# Mutating a minibinder against GTP cyclohydrolase III

The target is GTP cyclohydrolase III from Pyrobaculum islandicum.

Target sequence: MHGIAVIELKGYREWTESLGPRREHIIQQIQAKLHATLWKSFTTVGALPHHFRYDFFIALVNNISSAAVESAVAKIARHSPVPIDFCIGTGDTPYSAYLNCRGKEVEATSFSIVAHMDIVNSTKTTKLNGPLDVYSHIVRLIDTLLDVCKEYGCLVFYLGGDNTALFLPTPDVINEIVRNIDTRVRVGVGVAKKPYNAFVKATRGLDYLRSTNREGIKIVK

Starting minibinder sequence: REVIFENDDYQMIIKLSKEGDKVKVKIKVSDEDGSSISKSASTSGSKKLTFTLKNSDGEETTVNVKFNVTKNSDGTFTAIFDFDGFSLKFSDI

Folding the sequences together gives this model.
Amino acid sequence: MHGIAVIELKGYREWTESLGPRREHIIQQIQAKLHATLWKSFTTVGALPHHFRYDFFIALVNNISSAAVESAVAKIARHSPVPIDFCIGTGDTPYSAYLNCRGKEVEATSFSIVAHMDIVNSTKTTKLNGPLDVYSHIVRLIDTLLDVCKEYGCLVFYLGGDNTALFLPTPDVINEIVRNIDTRVRVGVGVAKKPYNAFVKATRGLDYLRSTNREGIKIVK
Amino acid sequence: REVIFENDDYQMIIKLSKEGDKVKVKIKVSDEDGSSISKSASTSGSKKLTFTLKNSDGEETTVNVKFNVTKNSDGTFTAIFDFDGFSLKFSDI
């Protein structure tokens, strides 16, 4: 069983609208601070978080105590302009755990499986065609990955540049994801009890592929 | 198709391809000292391959890889590999 925490900023839209038409620079700065706090607080307890929509955050919480998740959420709350709340879901997949988000208890004991993916030749393409062309490619890739991940029970998040992170239900699912995209990719997959350790292992696998000039998949357990 | 697997003890490279009515499987297992053993099989059923590596200190690492290949109704294959308590599936080969 996999575990997902979903954190909601309650009344966030109403709060942003109350700031007037010059609000965007304020919102962007607050979102950056919340994102930094999210990553610091959740990785400190071994979880793996990311934003989506910036009024919701998500974290993989397999093998993380309920008290540790509550502590991490409390740290985010200190910097939030609005009240926050959270729920924890449990499911056979990260996606189903997200859908089942209710209550505040972590019951997930499965090993965490995390992928760290990039695009082959992205740096070269950036130099030849400019960074906006690469950005367009990653946006299209993420659109495809969202559909493929929904089919296989995964969640996917954009990390910046040409990098994405995926929360997987099992390691072999990465074979199916890569088969269903047209883009040449490198993917490191990490397997560990705690989510952030799995992400570290995923990055090691990706760095191996980068340094050896390979594409495809490397799984690190 | 190819996947590289690594744990604290060894690295494994699994390569497979369709070969007529069978799947050709090639597995290379290597240790931290750079020693490696490659084995291959062509099958449409179950196989077990055993790899024994000996490091410079004389310590032995034994890796058992079981795999099962089944033919899908569309003529492609599914292969499932089991090793080190780990399971890895390849579809539509």

Every structure here is computed, and every effect on binding is inferred from those models rather than measured.

## Q11M/I37E/S91T

Say we engineer Q11M/I37E/S91T into the binder. Gain, loss, or no real change in binding?

Prediction: Gain. On binder strand 2, Q11 only grazes the target, whereas M11 rests against target Y208, a suitable aromatic partner for methionine. In a binder loop, T91 keeps serine's hydrogen bond to target E176 and adds one to R179. Binder position 37 makes no lasting contact. Either new interaction may help, and all three mutations enter the parent sequence, the best design so far.

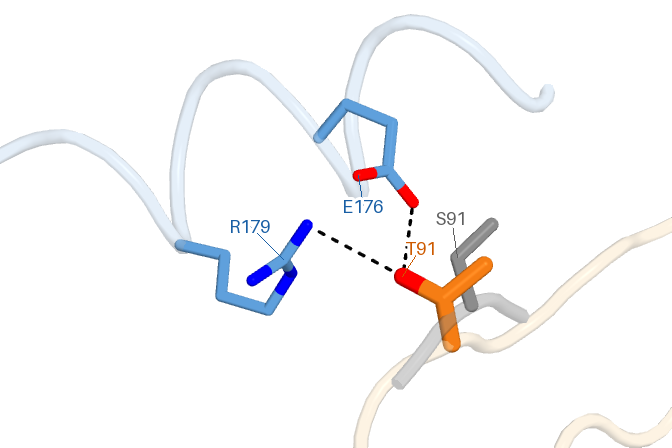
S91T beside target E176 and R179, with the old side chain gray, the new one orange and target residues blue. The close-ups each come from a single predicted structure, whose polar contacts are dashed; the text goes by what most predictions agree on, which may be fewer bonds.

## E32K/S38T/S87T

In which direction does E32K/S38T/S87T shift affinity for the target?

Prediction: Upward; affinity likely rises. Binder positions 32, in a loop, and 38, on strand 4, have no stable target contact before or after. On strand 8, T87 brushes target D172 just as serine does. The contacts do not explain the gain, but these mutations join the parent sequence.

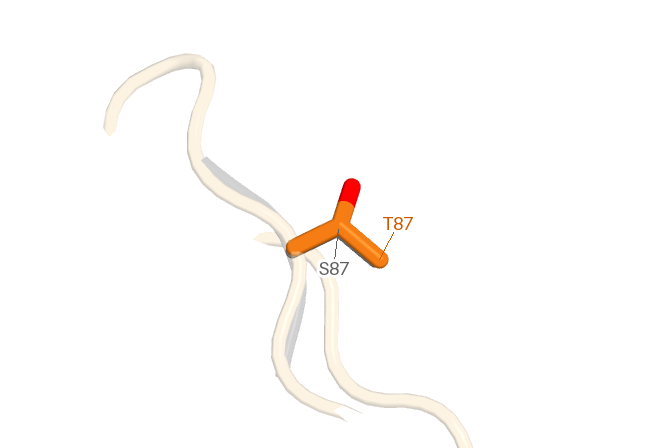
S87T, with no target residue near enough to draw.

## E6M/D92Y

Does E6M/D92Y favour binding or disfavour it?

Prediction: Disfavours it strongly. On binder strand 1, M6 keeps the backbone hydrogen bonds to target I219 and K221 but cannot form glutamate's salt bridge with K218. Binder loop residue Y92 still lies against target R179, also without a salt bridge, and binder D84 loses its bonds to target K221. Losing acidic partners for these basic residues is a plausible cause.

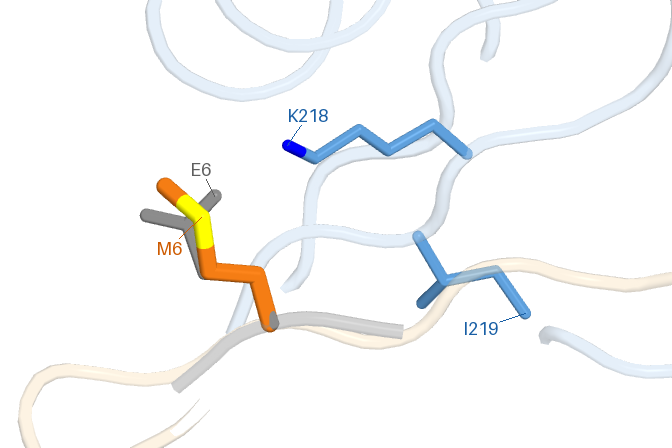
E6M with target K218 and I219.

## E2W/L88Y/T91Y

Following E2W/L88Y/T91Y, how does the variant compare with the parent sequence in binding?

Prediction: It binds worse. Binder W2 trades a salt bridge with target R214 for contact with E215 and G216. On binder strand 8, Y88 adds contacts with target N175 and I219, including a hydrogen bond to N175, but binder Y91 loses the hydrogen bonds to target E176 and R179. Binder K89 and F90 also lose packing, so the larger rings may disturb more than they add.

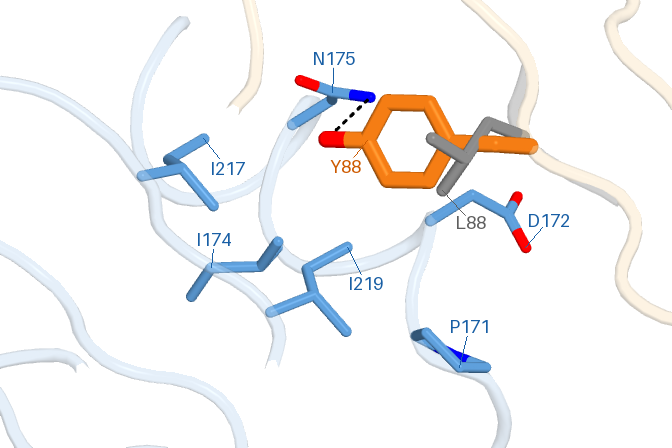
L88Y among target P171, D172, I174, N175, I217 and I219.

## I4M/L88I

Suppose we introduce I4M/L88I. Gain, loss, or no real change in binding?

Prediction: Loss. On binder strand 1, M4 retains isoleucine's contacts and also reaches target Y208. Binder position 88 shifts from target D172 to I219. Elsewhere, binder R1 gains a salt bridge with target E176, but binder D92 approaches that same acid and binder E2 loses its bridge to target R214. Even swaps among hydrophobic residues can apparently unsettle the fit.

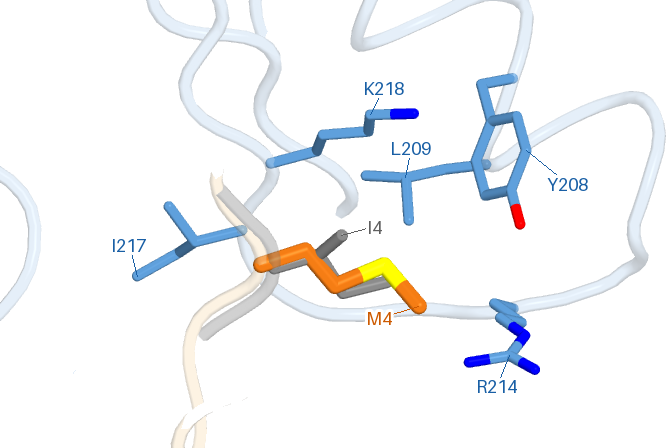
I4M with target Y208, L209, R214, I217 and K218.

## I4M/M11D/F86N

Which way does I4M/M11D/F86N move affinity?

Prediction: Downward; affinity likely drops sharply. Binder D11 gives up the packing against target Y208. On binder strand 8, N86 hydrogen-bonds to target K221 in place of phenylalanine's nonpolar contacts with P171 and I219, while binder D84 loses its own bonds to that lysine. Binder M4 reaches target L209, which seems too little to compensate.

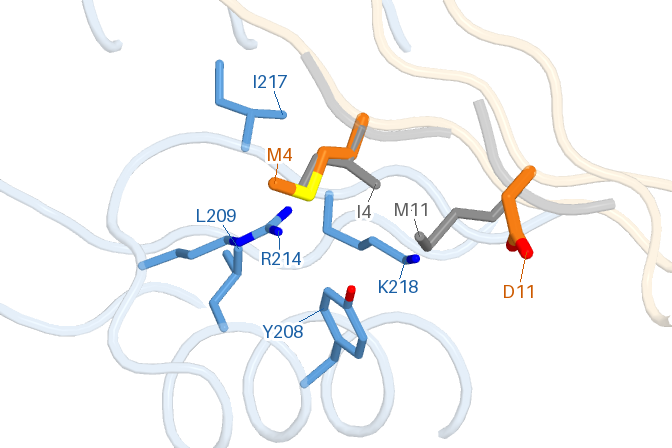
I4M and M11D with target Y208, L209, R214, I217 and K218.

## M11K/D92A

Is binding favoured or disfavoured by M11K/D92A?

Prediction: Heavily disfavoured. Binder K11 hydrogen-bonds to target Y208 instead of packing against it, and binder A92 touches target R179 without a salt bridge. Both mutations make the binder more positive, which may be unwelcome near target K218 and R179, although their effects cannot be separated.

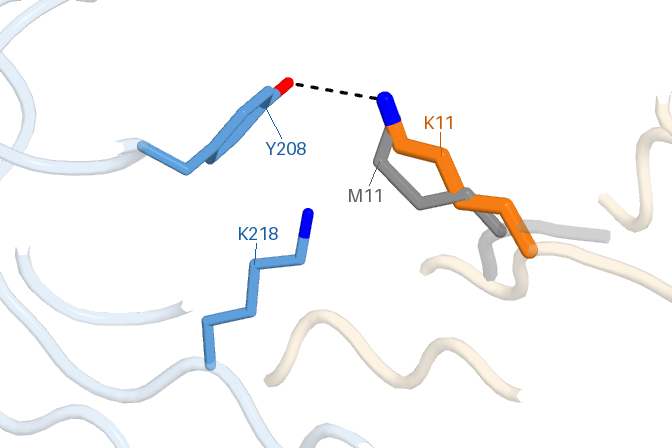
M11K beside target Y208 and K218.

## R1Y/E2D/E6F

With R1Y/E2D/E6F, how does binding compare with that of the parent sequence?

Prediction: It is far worse. The variant has no reliable modelled placement, so its contacts are unknown. In the parent sequence, these strand 1 residues all meet basic target side chains: binder R1 lies against target R179, while binder E2 and E6 form salt bridges with target R214 and K218. Shortening one acid and removing the other may undermine the strand's positioning.

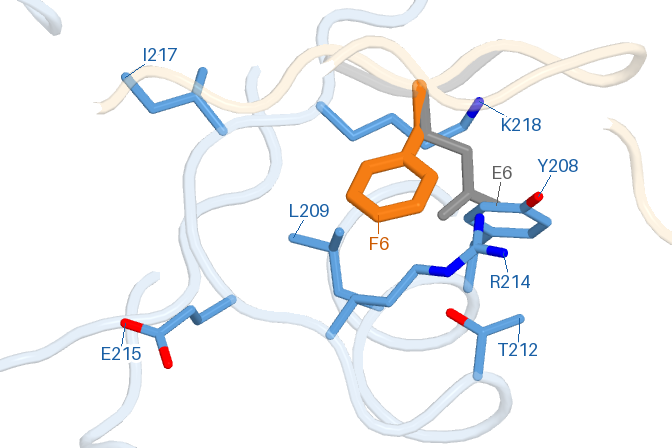
E6F, with the old binder laid onto the new pose, near target Y208, L209, T212, R214, E215, I217 and K218.

## R1M/F5Q/D84Y

Say we build in R1M/F5Q/D84Y. Gain, loss, or no real change in binding?

Prediction: A large loss. The modelled arrangement is too uncertain to read, so we can only consider what is removed. Binder R1 contacts target R179, binder F5 lies across target I219 and K221, and binder loop residue D84 pairs with that lysine. Taking away both an aromatic and an acidic partner of target K221 could be costly.

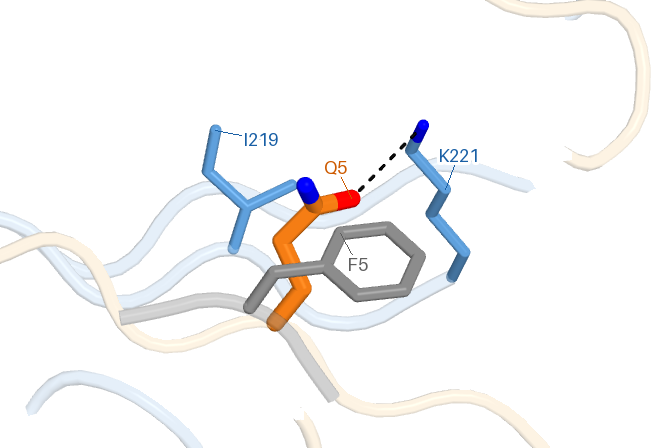
F5Q with target I219 and K221.

## N7D/F86L

In which direction does N7D/F86L shift affinity?

Prediction: Neither direction; affinity is likely unchanged. On binder strand 1, D7 makes fuller contact with target K221 than asparagine does. Binder L86 also settles against that lysine, leaving phenylalanine's target partners P171 and I219, while binder K89 and D92 lose some packing. Gains and losses may cancel, and the parent sequence stays.

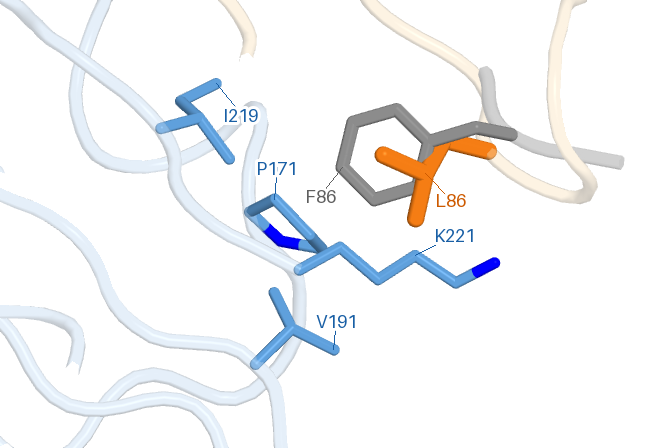
F86L with target P171, V191, I219 and K221.

## L88K/K89Y

Does L88K/K89Y favour binding or disfavour it?

Prediction: Disfavours it greatly. No trustworthy docked arrangement emerges. In the parent sequence, L88 and K89 on strand 8 both rest against D172 in a target helix, and binder K89 makes a backbone hydrogen bond to target N175. Lysine at 88 might seem suited to the nearby acid, but placing a charge where leucine packs may disrupt the strand's fit, as may tyrosine at 89.

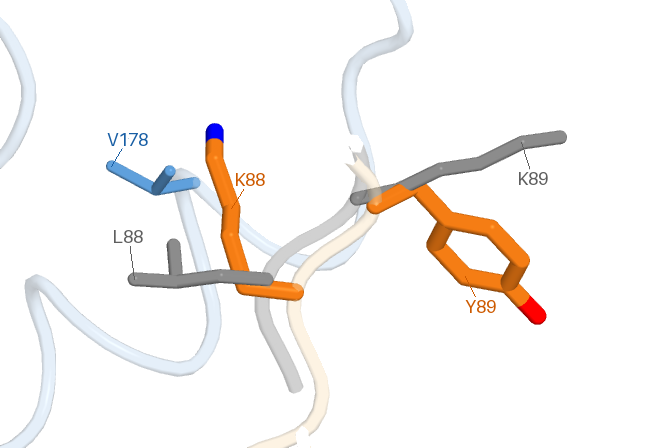
L88K and K89Y near target V178, with the old binder superimposed on the new pose.

## I4V/F90Y

After I4V/F90Y, how does the variant bind relative to the parent sequence?

Prediction: It binds much worse. Binder V4 preserves the backbone pairing with target I217 and I219 but no longer reaches R214. On binder strand 8, Y90 only skims target N175, where phenylalanine packs, and binder K89 and D92 lose packing too. The chemical changes are small, suggesting that at least one of these positions needs a close fit.

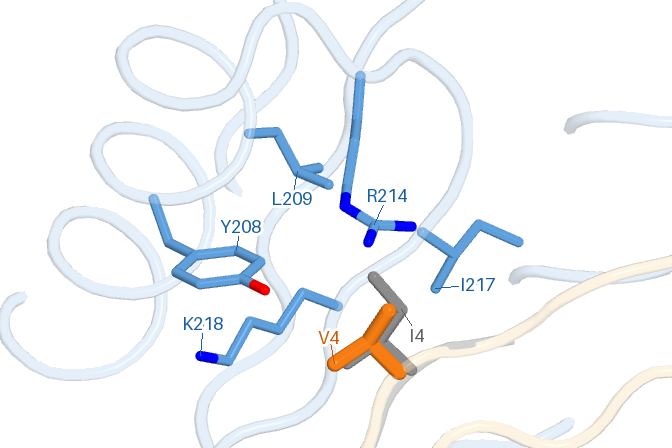
I4V among target Y208, L209, R214, I217 and K218.

## I13T/D92L/I93N

Suppose the binder carries I13T/D92L/I93N. Gain, loss, or no real change in binding?

Prediction: No real change. On binder strand 2, T13 loses only a glancing contact with target R214. Binder L92 gives up the salt bridge to target R179, but the binder's terminal N93 now hydrogen-bonds to that arginine and T91 leans against it. These neighbours may stand in for the aspartate.

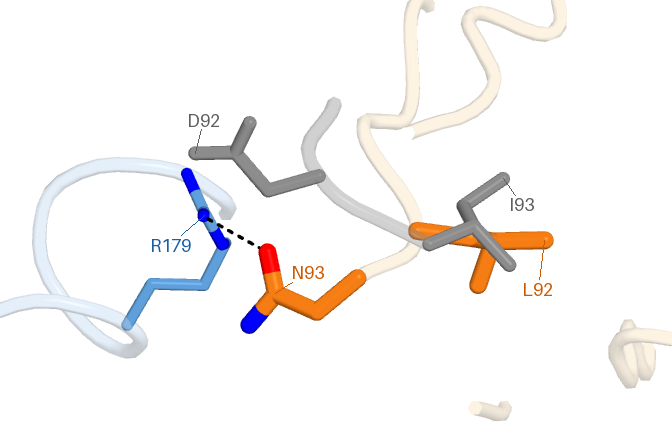
D92L and I93N beside target R179.

## K66Y/D92L

Which way does K66Y/D92L shift affinity?

Prediction: Downward; affinity likely drops. Position 66, on binder strand 6, stays off the target. Binder L92 again loses target R179, and this time binder I93 offers packing with no replacement hydrogen bond. That difference may matter, though binder L88 also loses contact with target D172, and an indirect effect of K66Y remains possible.

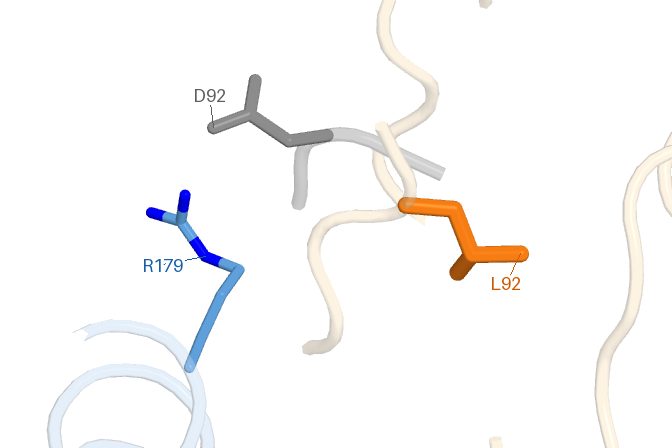
D92L beside target R179.

## M11Q/D92G

Is binding favoured or disfavoured by M11Q/D92G?

Prediction: Neither, it seems. Binder Q11 replaces packing against target Y208 with a hydrogen bond. Binder G92 hardly reaches target R179, but binder T91 gains a backbone hydrogen bond to it. Neither methionine nor aspartate appears indispensable here, perhaps because each lost interaction has a polar substitute.

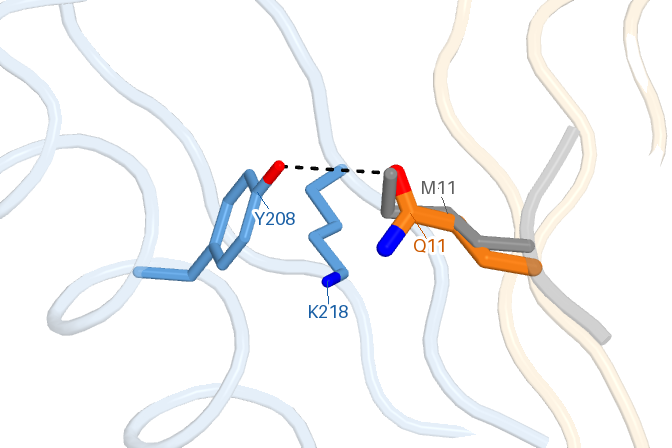
M11Q with target Y208 and K218.

## I13T/T87S

Following I13T/T87S, how does binding compare with that of the parent sequence?

Prediction: It is comparable. Binder T13 drops a faint contact with target R214, and binder position 87 remains at the fringe of target D172. Binder E2 also loses its salt bridge to target R214, suggesting that this pairing is dispensable.

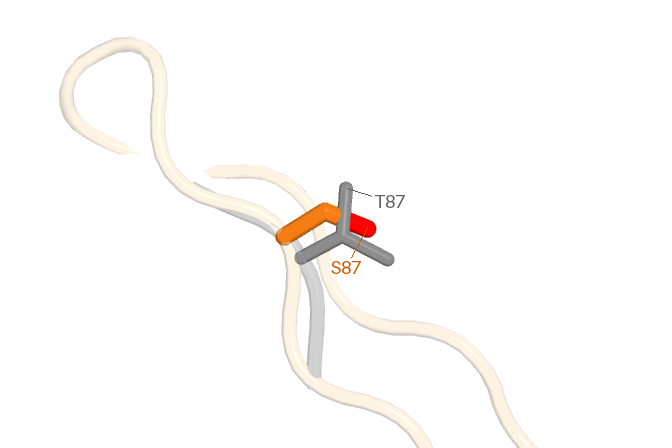
T87S, with no target residue within drawing distance.

## N64D/T91S

Say we engineer N64D/T91S into the binder. Gain, loss, or no real change in binding?

Prediction: No real change. Position 64 on binder strand 6 has no lasting target contact. Binder S91 loses threonine's hydrogen bonds and only grazes target E176 and R179. That this is tolerated cautions against crediting S91T alone for the first variant's predicted gain.

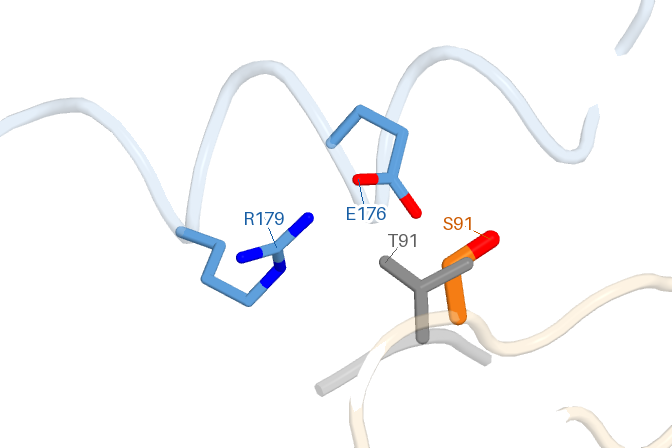
T91S with target E176 and R179.

## L49F/F86L

In which direction does L49F/F86L move affinity?

Prediction: Upward; affinity likely rises. Binder position 86 again exchanges target P171 and I219 for K221, while position 49 on binder strand 5 has no steady contact either way. Since F86L with N7D leaves predicted binding level, F49 may help indirectly through the fold, or D7 may mask a benefit of leucine. The contacts cannot decide. Both L49F and F86L enter the parent sequence.

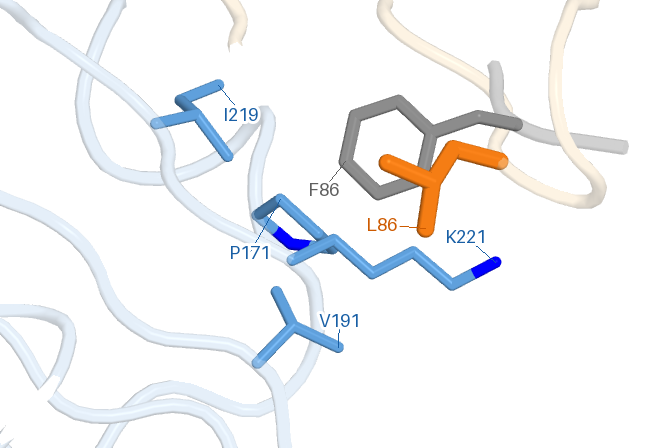
F86L among target P171, V191, I219 and K221.

## D31N/K47N/T61I

Does D31N/K47N/T61I favour binding or disfavour it?

Prediction: Neither, it seems. These positions, on binder strands 3, 5 and 6, make no stable target contact before or after mutation. Binder E6 picks up a salt bridge with target R204 without evident benefit, and the parent sequence is retained.

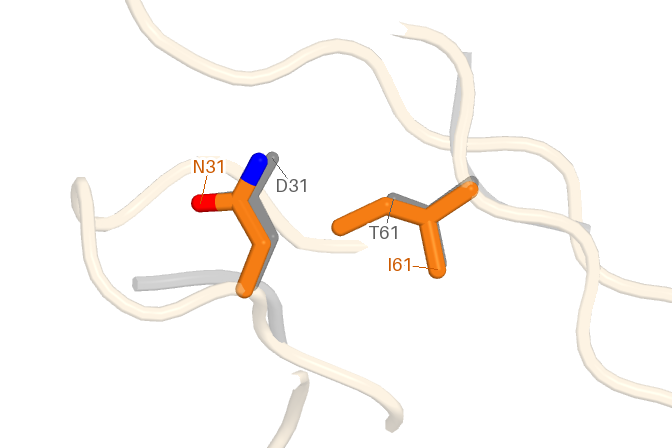
D31N and T61I, with no target residue close enough to show.

## What does this target want from a binder?

The best design carries Q11M/E32K/I37E/S38T/L49F/F86L/S87T/S91T. It is predicted to bind far better than the starting minibinder, with a confidently modelled interface.

Final sequence: REVIFENDDYMMIIKLSKEGDKVKVKIKVSDKDGSSETKSASTSGSKKFTFTLKNSDGEETTVNVKFNVTKNSDGTFTAIFDFDGLTLKFTDI

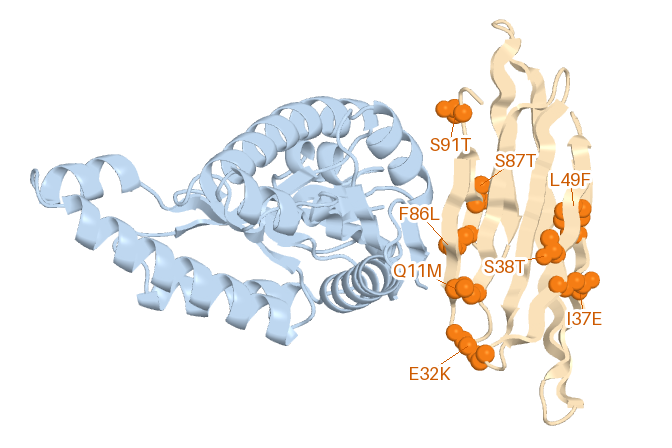
The whole final complex, with the target pale blue, the binder pale orange and side chains that differ from the start as orange spheres.

The predictions favour a binder whose first strand pairs, through the backbone of I4 and E6, with target I217, I219 and K221. Along that strand they favour isoleucine at 4, hydrophobic V3 and F5 over target I219, and an acid at 6 for target K218. Binder D84 supplies an acid for target K221. Facing target Y208, binder position 11 accepts neutral methionine or glutamine, while variants with a charge there fare far worse.

On binder strand 8, the models favour nonpolar L86 against target K221, L88 against target P171, D172 and I219, and F90 against target N175, with binder K89 also contacting that helix. The following binder loop does best with a polar partner for target R179. Binder T91 and D92 provide this, although new hydrogen bonds from neighbouring residues appear able to replace the salt bridge.

The predictions argue against removing the binder's acids at 6 and 84, putting polar residues at 5, 86, 88 or 90, or reshaping I4 and L88. Because every variant combines mutations, each of these preferences remains an inference.